# A nanobody against ribosomal protein eS19

A helical arginine of the target holds a single nanobody aspartate by both a salt bridge and a backbone hydrogen bond. That target is small ribosomal subunit protein eS19 from Aeropyrum pernix. All structures and binding outcomes here are computational estimates, and none has been measured.

Target sequence: MVNALEVPADLLIRRVARKLKEKYPQVKPPAWAYFAKTGPHKERPPTDRDWWYVRAASILRKLYKSPEPIGIETFRTIYGGRQNRGSAPEHFRKAGGSVPRKILQQLEEAGLVVKVPGRGRTISPAGRSLLDTTAREIMEELVKTRPELERYL

Starting nanobody: QVQLQESGGGLVQPGGSLRLSCAASGFFFGFVQMGWVRQAPGEGREWVSAITSTDGSAYYADSVKGRFTIARDNVKNTLYLLMDSLKSDDTAVYYCARADDVYVASADDLDYWGQGTQVTVSS

Folding the sequences together gives this model.
């Protein structure tokens, strides 16, 4: 049986992002997201209108991959980069524009993430199912052009 | 099982050139963003470069821009790093890796390292 980590990360994340945008009304960019910086080392998102959903899917996949709950500060490190640890990351947090915090809240409201008090967040069974189902769909599409992959279904 | 095998490293004088290769198997190479990471003795991992699967767009760390060129051959499932104008600071083990996210700009965005190939730049 195909699980989420057996398909390419890029394909999975983009497909899950589309599902989040279309089927999960709780996952929506807030008005201030228009002004949010996504980091200089990850600047390709400014040309992607759906970057909020891509980031949400990326976060969800990292939670899927992790055997332990992950705290918000860890996601700030992952997506902020070394340069953002200076004065800029502090300014963004004080301005109320924490992208990982808001996304985790939305994923929790959607039932895809569970808060573990004192520890952070972990993926819910529904979140795991979303990723695994999406991975199976991707693999089924790939098998149509690459029959040798059928053994993974 | 993901397999990545780097080759092409060696000893070179400052200002010299090398071409690294990475043979990939066990995954859908043509659908995966790929990258290079290096690790100097006693140092942490440093992201060097990444290349997308979709349009072949290439991205580089500031320390190597203008000197290194990443390329891929999706028919041969091979990733390349063409290194020019090598400096002693480029001495490291170079690892081929595949993307663990849509956007790759640090070593933490890459997964499944190969065994690495040693590059030594010394006079």
């Amino acid at each position: 049986m195909v699980n989420a980590l057996e398909v390419p990360a890029d394909l999975l994340i983009r497909r899950v992002a589309r599902k989040l945008k279309e089927k999960y009304p709780q996952v929506k960019p807030p008005a201030w997201a228009y002004f949010a910086k996504t980091g200089p080392h990850k600047e390709r998102p400014p040309t992607d209108r759906d970057w909020w959903y891509v980031r949400a899917a990326s976060i969800l996949r990292k939670l899927y991959k992790s055997p332990e709950p992950i705290g918000i500060e860890t996601f700030r490190t992952i997506y902020g980069g070394r340069q953002n640890r200076g004065s800029a990351p502090e300014h963004f947090r004080k301005a109320g524009g924490s992208v990982p915090r808001k996304i985790l809240q939305q994923l929790e409201e959607a039932g895809l993430v569970v808060k573990v008090p004192g520890r952070g967040r972990t993926i819910s069974p529904a979140g795991r199912s979303l990723l695994d189902t999406t991975a199976r769909e991707i693999m089924e599409e790939l098998v149509k052009t690459r029959p040798e992959l059928e053994r993974y279904l | 099982q993901v397999q990545l095998q780097e080759s092409g490293g060696g000893l070179v004088q400052p200002g010299g050139s090398l071409r690294l290769s990475c043979a990939a198997s066990g995954f859908f190479f043509g659908f995966v963003q790929m990258g290079w990471v290096r690790q100097a003795p006693g140092e942490g991992r440093e992201w060097v470069s990444a290349i997308t699967s979709t349009d072949g767009s290439a991205y580089y760390a500031d320390s190597v821009k203008g000197r290194f060129t990443i390329a891929r051959d999706n028919v041969k499932n091979t990733l390349y790093l063409l290194m020019d104008s090598l400096k002693s600071d480029d001495t490291a083990v170079y690892y081929c890796a595949r993307a663990d996210d849509v956007y790759v700009a640090s070593a933490d965005d890459l997964d499944y390292w190969g065994q690495g190939t040693q590059v030594t730049v010394s006079s």

Numbering runs sequentially along each chain, with no antibody scheme. Each step mutates the incumbent, the best binder so far, and is compared with it.

## CDR1 and the target's C-terminal region

Step 1. The F28→I variant is a drop, predicted to bind worse. In CDR1, the binder's F28 rests against a hydrophobic patch formed by target P8, M139, L142 and L149. The isoleucine variant cannot be placed reliably, so its contacts are unknown. A shorter, branched side chain may cover the patch less well than a flat ring.

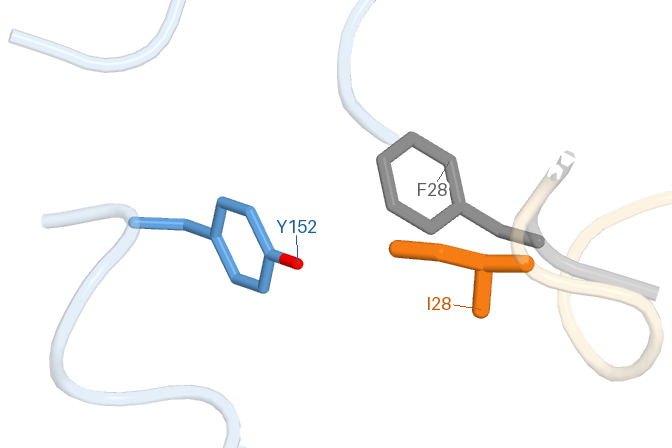
F28→I near target Y152, with the old binder laid onto the new pose, the old side chain gray, the new one orange and the target blue. Each close-up shows one of several predicted models, with close polar atoms joined by dashes; a bond that most other predictions lack is treated as absent in the text.

Step 2. With F28→R, binding is expected to decrease relative to the incumbent. Again the modelled complex is uncertain. Arginine has the reach that isoleucine lacks, but its charge probably suits these nonpolar neighbours poorly. F28 stays.

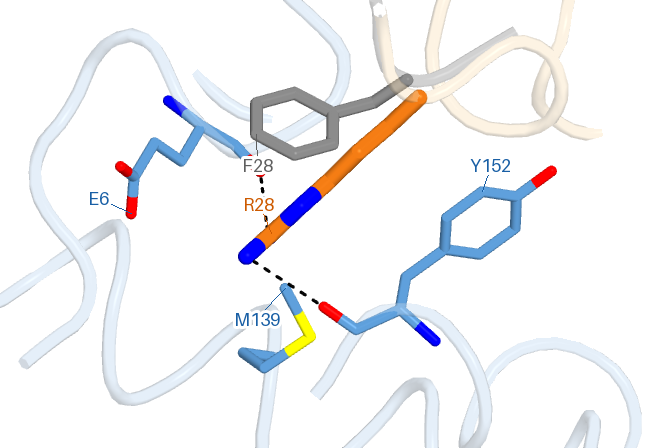
F28→R with target E6, M139 and Y152, the old binder overlaid on the new pose.

## Loops around the basic face

Step 3. Predicted affinity class for D100→E: severely compromised. The binder's D100, in CDR3, forms salt bridges with target R61 and K65 and a backbone hydrogen bond to R61. No dependable pose emerges for glutamate. Since the charge is unchanged, the extra methylene likely upsets a closely spaced arrangement.

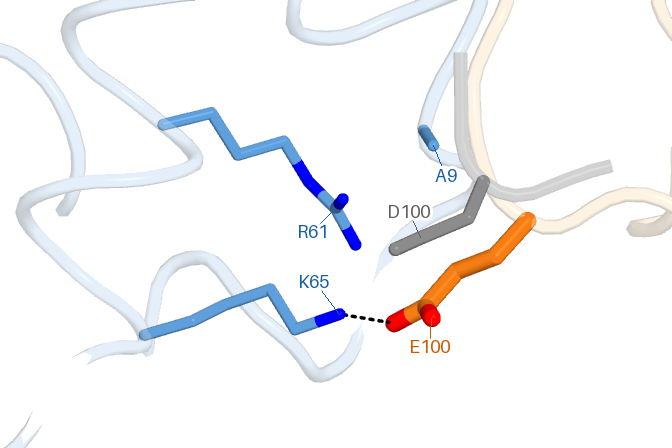
D100→E with target A9, R61 and K65.

Step 4. With F28→I + D109→E in place, modelled binding is weaker than for the incumbent. The binder again gives up the F28 ring, while D109 in CDR3 has no persistent target contact to lose. The new contacts are unresolved. F28→I is unfavourable alone and may account for the decline.

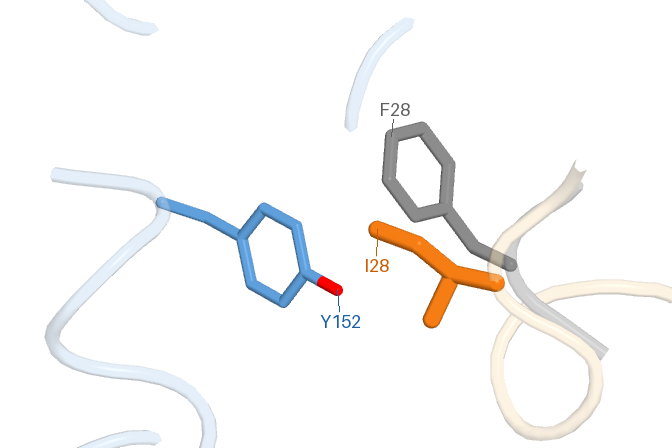
F28→I near target Y152, the old binder overlaid on the new pose.

Step 5. Predicted binding under Q33→W is greatly impaired. The binder's Q33, in CDR1, hydrogen-bonds to target R44, and the tryptophan variant finds no convincing placement. A rigid, bulky indole may simply not fit here.

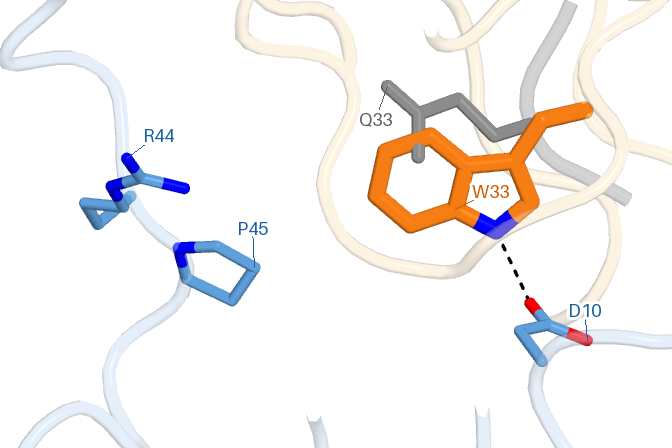
Q33→W with target D10, R44 and P45.

Step 6. In silico, V102→N should lower affinity sharply. The binder's V102, in CDR3, nestles among target D10, I13, R14 and V54. Asparagine is similar in size but polar, and burying its amide beside I13 and V54 could be costly, though the variant's structure is too uncertain to confirm this.

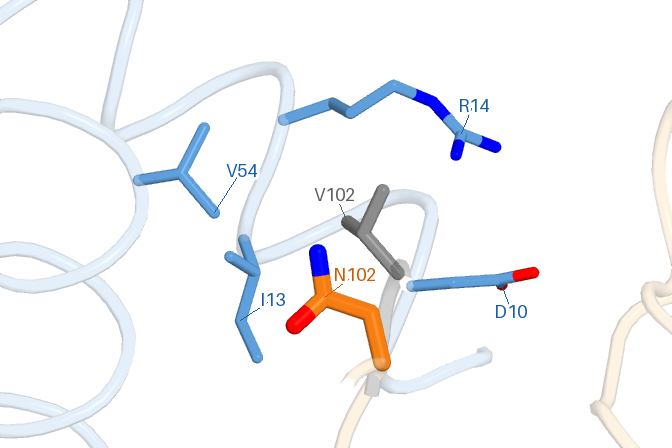
V102→N with target D10, I13, R14 and V54.

Step 7. The A105→F variant is a drop, with weaker computed binding. The binder's A105, in CDR3, only grazes target H41. Phenylalanine offers more surface yet yields no trustworthy pose, which suggests that a large ring is hard to accommodate at this edge.

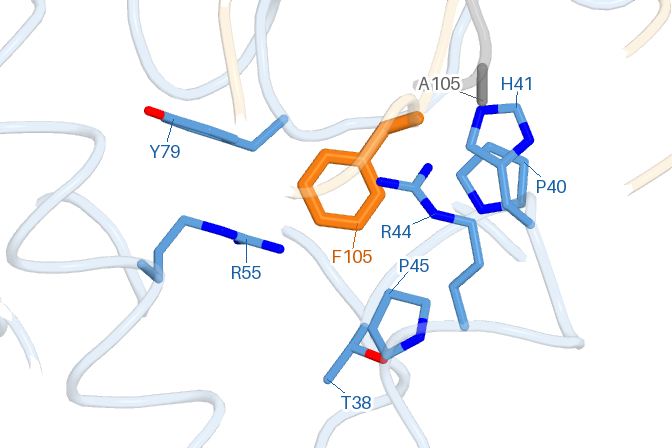
A105→F with target residues including H41, R44, P45 and Y79.

Step 8. Once D100→W + Y103→V is introduced, binding is expected to fall steeply. The binder loses the carboxylate that pairs with target R61 and K65. It also loses the CDR3 tyrosine that lies against target R44, P45 and V54 and hydrogen-bonds to D48. The new contacts cannot be read, and the damage cannot be divided between the mutations. The starting design remains the incumbent.

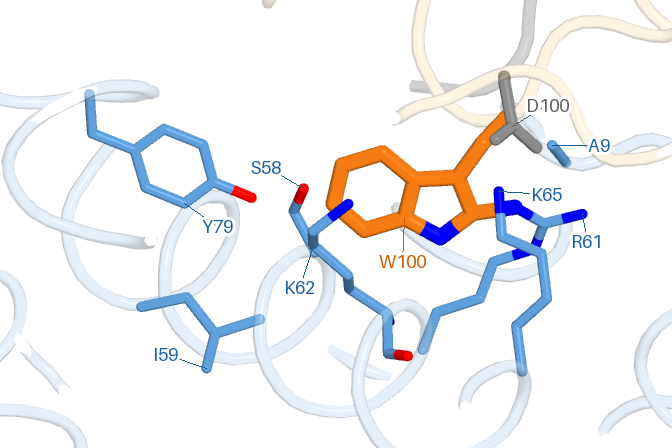
D100→W with target residues including S58, R61, K62 and K65.

## The target's N-terminal segment

Step 9. Predicted affinity class for V32→Y: greatly improved. In CDR1, the binder's V32 touches only target P8. Tyrosine keeps that contact, extends to V7 and hydrogen-bonds to the backbone of E6, so its reach and polar tip plausibly suit this stretch.

The pose also shifts. Binder F31 gains target R146 and L149, while binder F28 leaves P8, M139 and L142, so some of the benefit may come from the rearrangement. Y32 is carried forward.

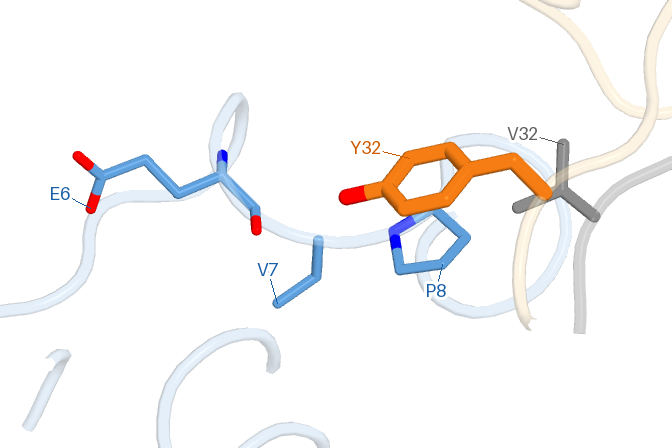
V32→Y with target E6, V7 and P8.

Step 10. With Q33→M + L110→Y in place, modelled binding is stronger than for the incumbent. By now the binder's Q33 merely brushes target D10, and methionine settles against that residue. Its flexible chain may fit where tryptophan's ring could not. Position 110 in CDR3 makes no lasting target contact as either leucine or tyrosine.

The binder moves again. Its Y103 gains contact with target R55 and Y79, including a hydrogen bond to R55, while its Y32 loses target V7 and its D111 loses a salt bridge to target K65. Neither mutation is tested alone, so the credit belongs to the pair, and both join the incumbent.

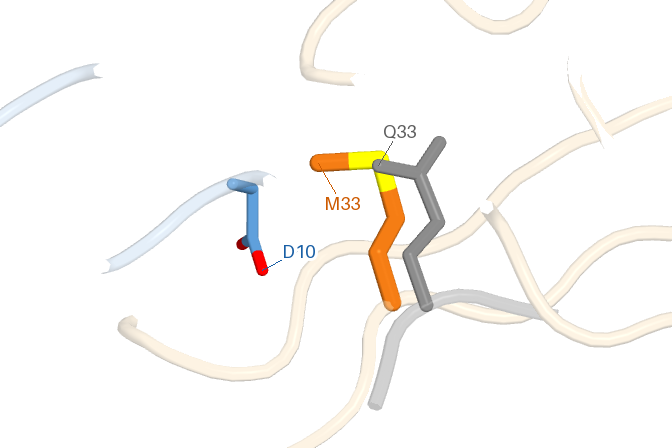
Q33→M with target D10.

## The rims of CDR3 and CDR1

Step 11. Predicted binding under A105→F, now on the updated incumbent, is impaired. Where alanine skims target H41, the ring leans on P45 and the pose changes. Binder F31 moves off target L142 and L149 and onto E6, V7 and P8. The added local contact may cost a better hydrophobic fit elsewhere. A105 stays.

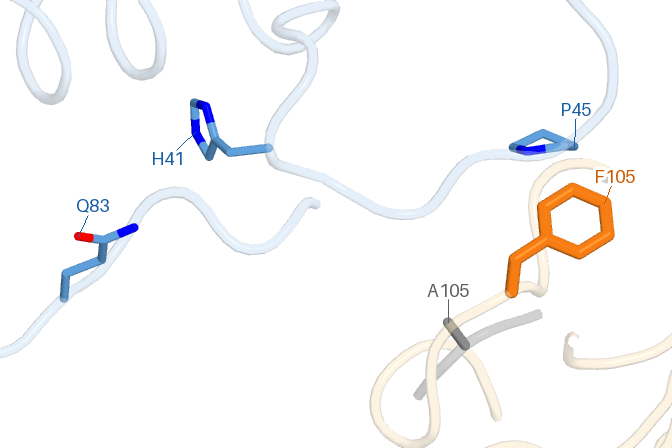
A105→F with target H41, P45 and Q83.

Step 12. In silico, G30→E should raise affinity. The binder's G30, in CDR1, has no stable partner, whereas glutamate lies along target R146 and forms a salt bridge with it. Neighbouring binder F31 also picks up target T145. Charge pairing at a previously unused position is the likely benefit, and E30 is kept.

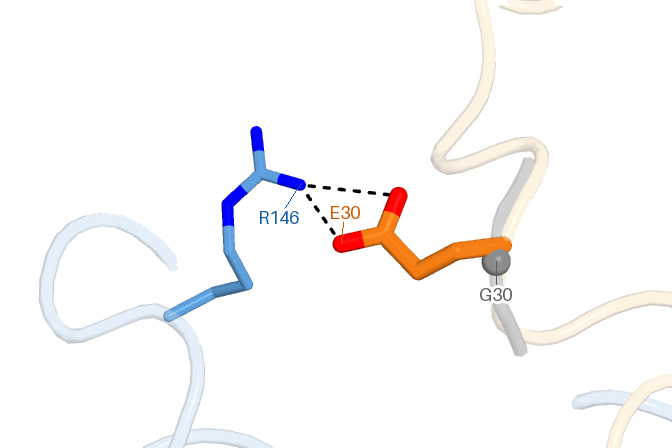
G30→E with target R146.

Step 13. The F28→L + F31→Y variant is a drop, predicted to bind worse. The binder's F28 now covers target R146, E148 and L149, but leucine makes only glancing contact with L142, R146 and L149. At binder position 31, tyrosine keeps target L142 and trades T145 and R146 for P8 and L11. Elsewhere, binder A105 gains target H41 and binder M33 loses D10. Thinner coverage of the C-terminal patch is a plausible cause, though neither mutation is isolated.

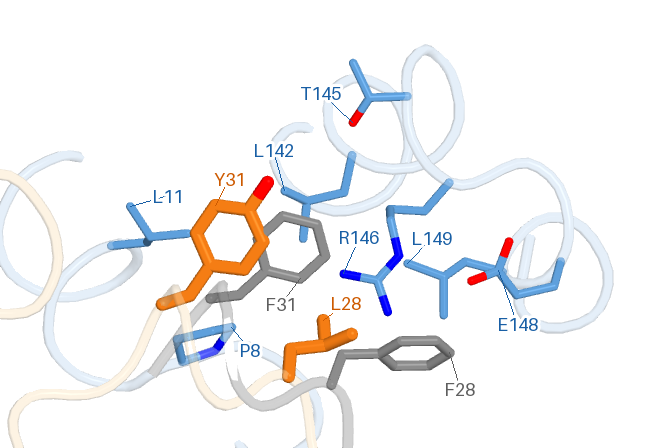
F28→L + F31→Y with target residues including P8, L11, L142, R146 and L149.

Step 14. With D109→E alone, binding is expected to stay about level with the incumbent. Unlike aspartate, the binder's longer glutamate reaches the target, forming salt bridges with K62 and R82. In the shifted pose, binder D101 and Y103 also engage R82, and binder Y32 regains its hydrogen bond to the E6 backbone. However, binder M33 leaves target D10 and Y103 leaves target R44. These gains and losses may cancel, and exposed salt bridges often add little. D109 stays.

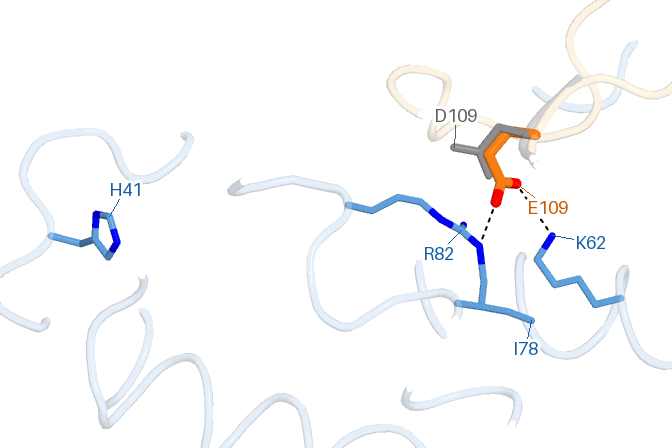
D109→E with target H41, K62, I78 and R82.

## The whole interface

The best design overall comes from step 12 and carries G30→E + V32→Y + Q33→M + L110→Y. It is predicted to bind far better than the start, and its interface is modelled with confidence.

Final nanobody: QVQLQESGGGLVQPGGSLRLSCAASGFFFEFYMMGWVRQAPGEGREWVSAITSTDGSAYYADSVKGRFTIARDNVKNTLYLLMDSLKSDDTAVYYCARADDVYVASADDYDYWGQGTQVTVSS

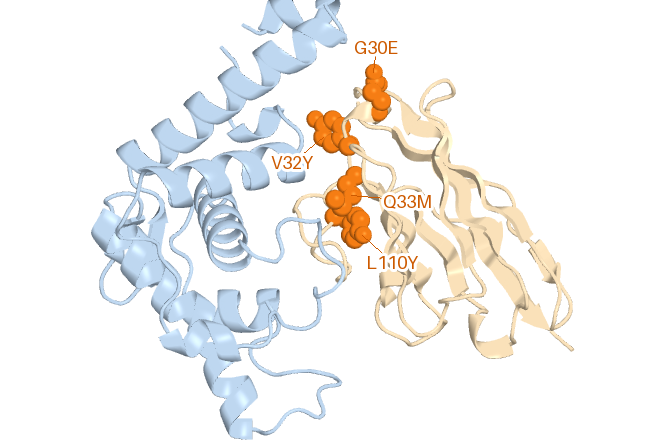
The final complex, with the target pale blue, the binder pale orange and the side chains that differ from the start as orange spheres.

In CDR3, the predictions favour short acidic side chains facing the target's basic helix: D100 against R61 and K65, with the untested D101 against S58 and K62. They also favour a small hydrophobic V102 beside target D10 and I13. Binder Y103 spans target R44, R55 and Y79, although its contribution is never isolated.

In CDR1, they favour phenylalanines at 28 and 31 over the target's L142 to L149 stretch, glutamate at 30 for target R146, and tyrosine at 32 against target P8. Methionine at 33, beside target D10, is supported only together with Y110.

The changes to avoid, on these predictions, are lengthening D100, putting a polar amide at 102, removing the ring at 28, and placing a bulky aromatic at 33 or 105.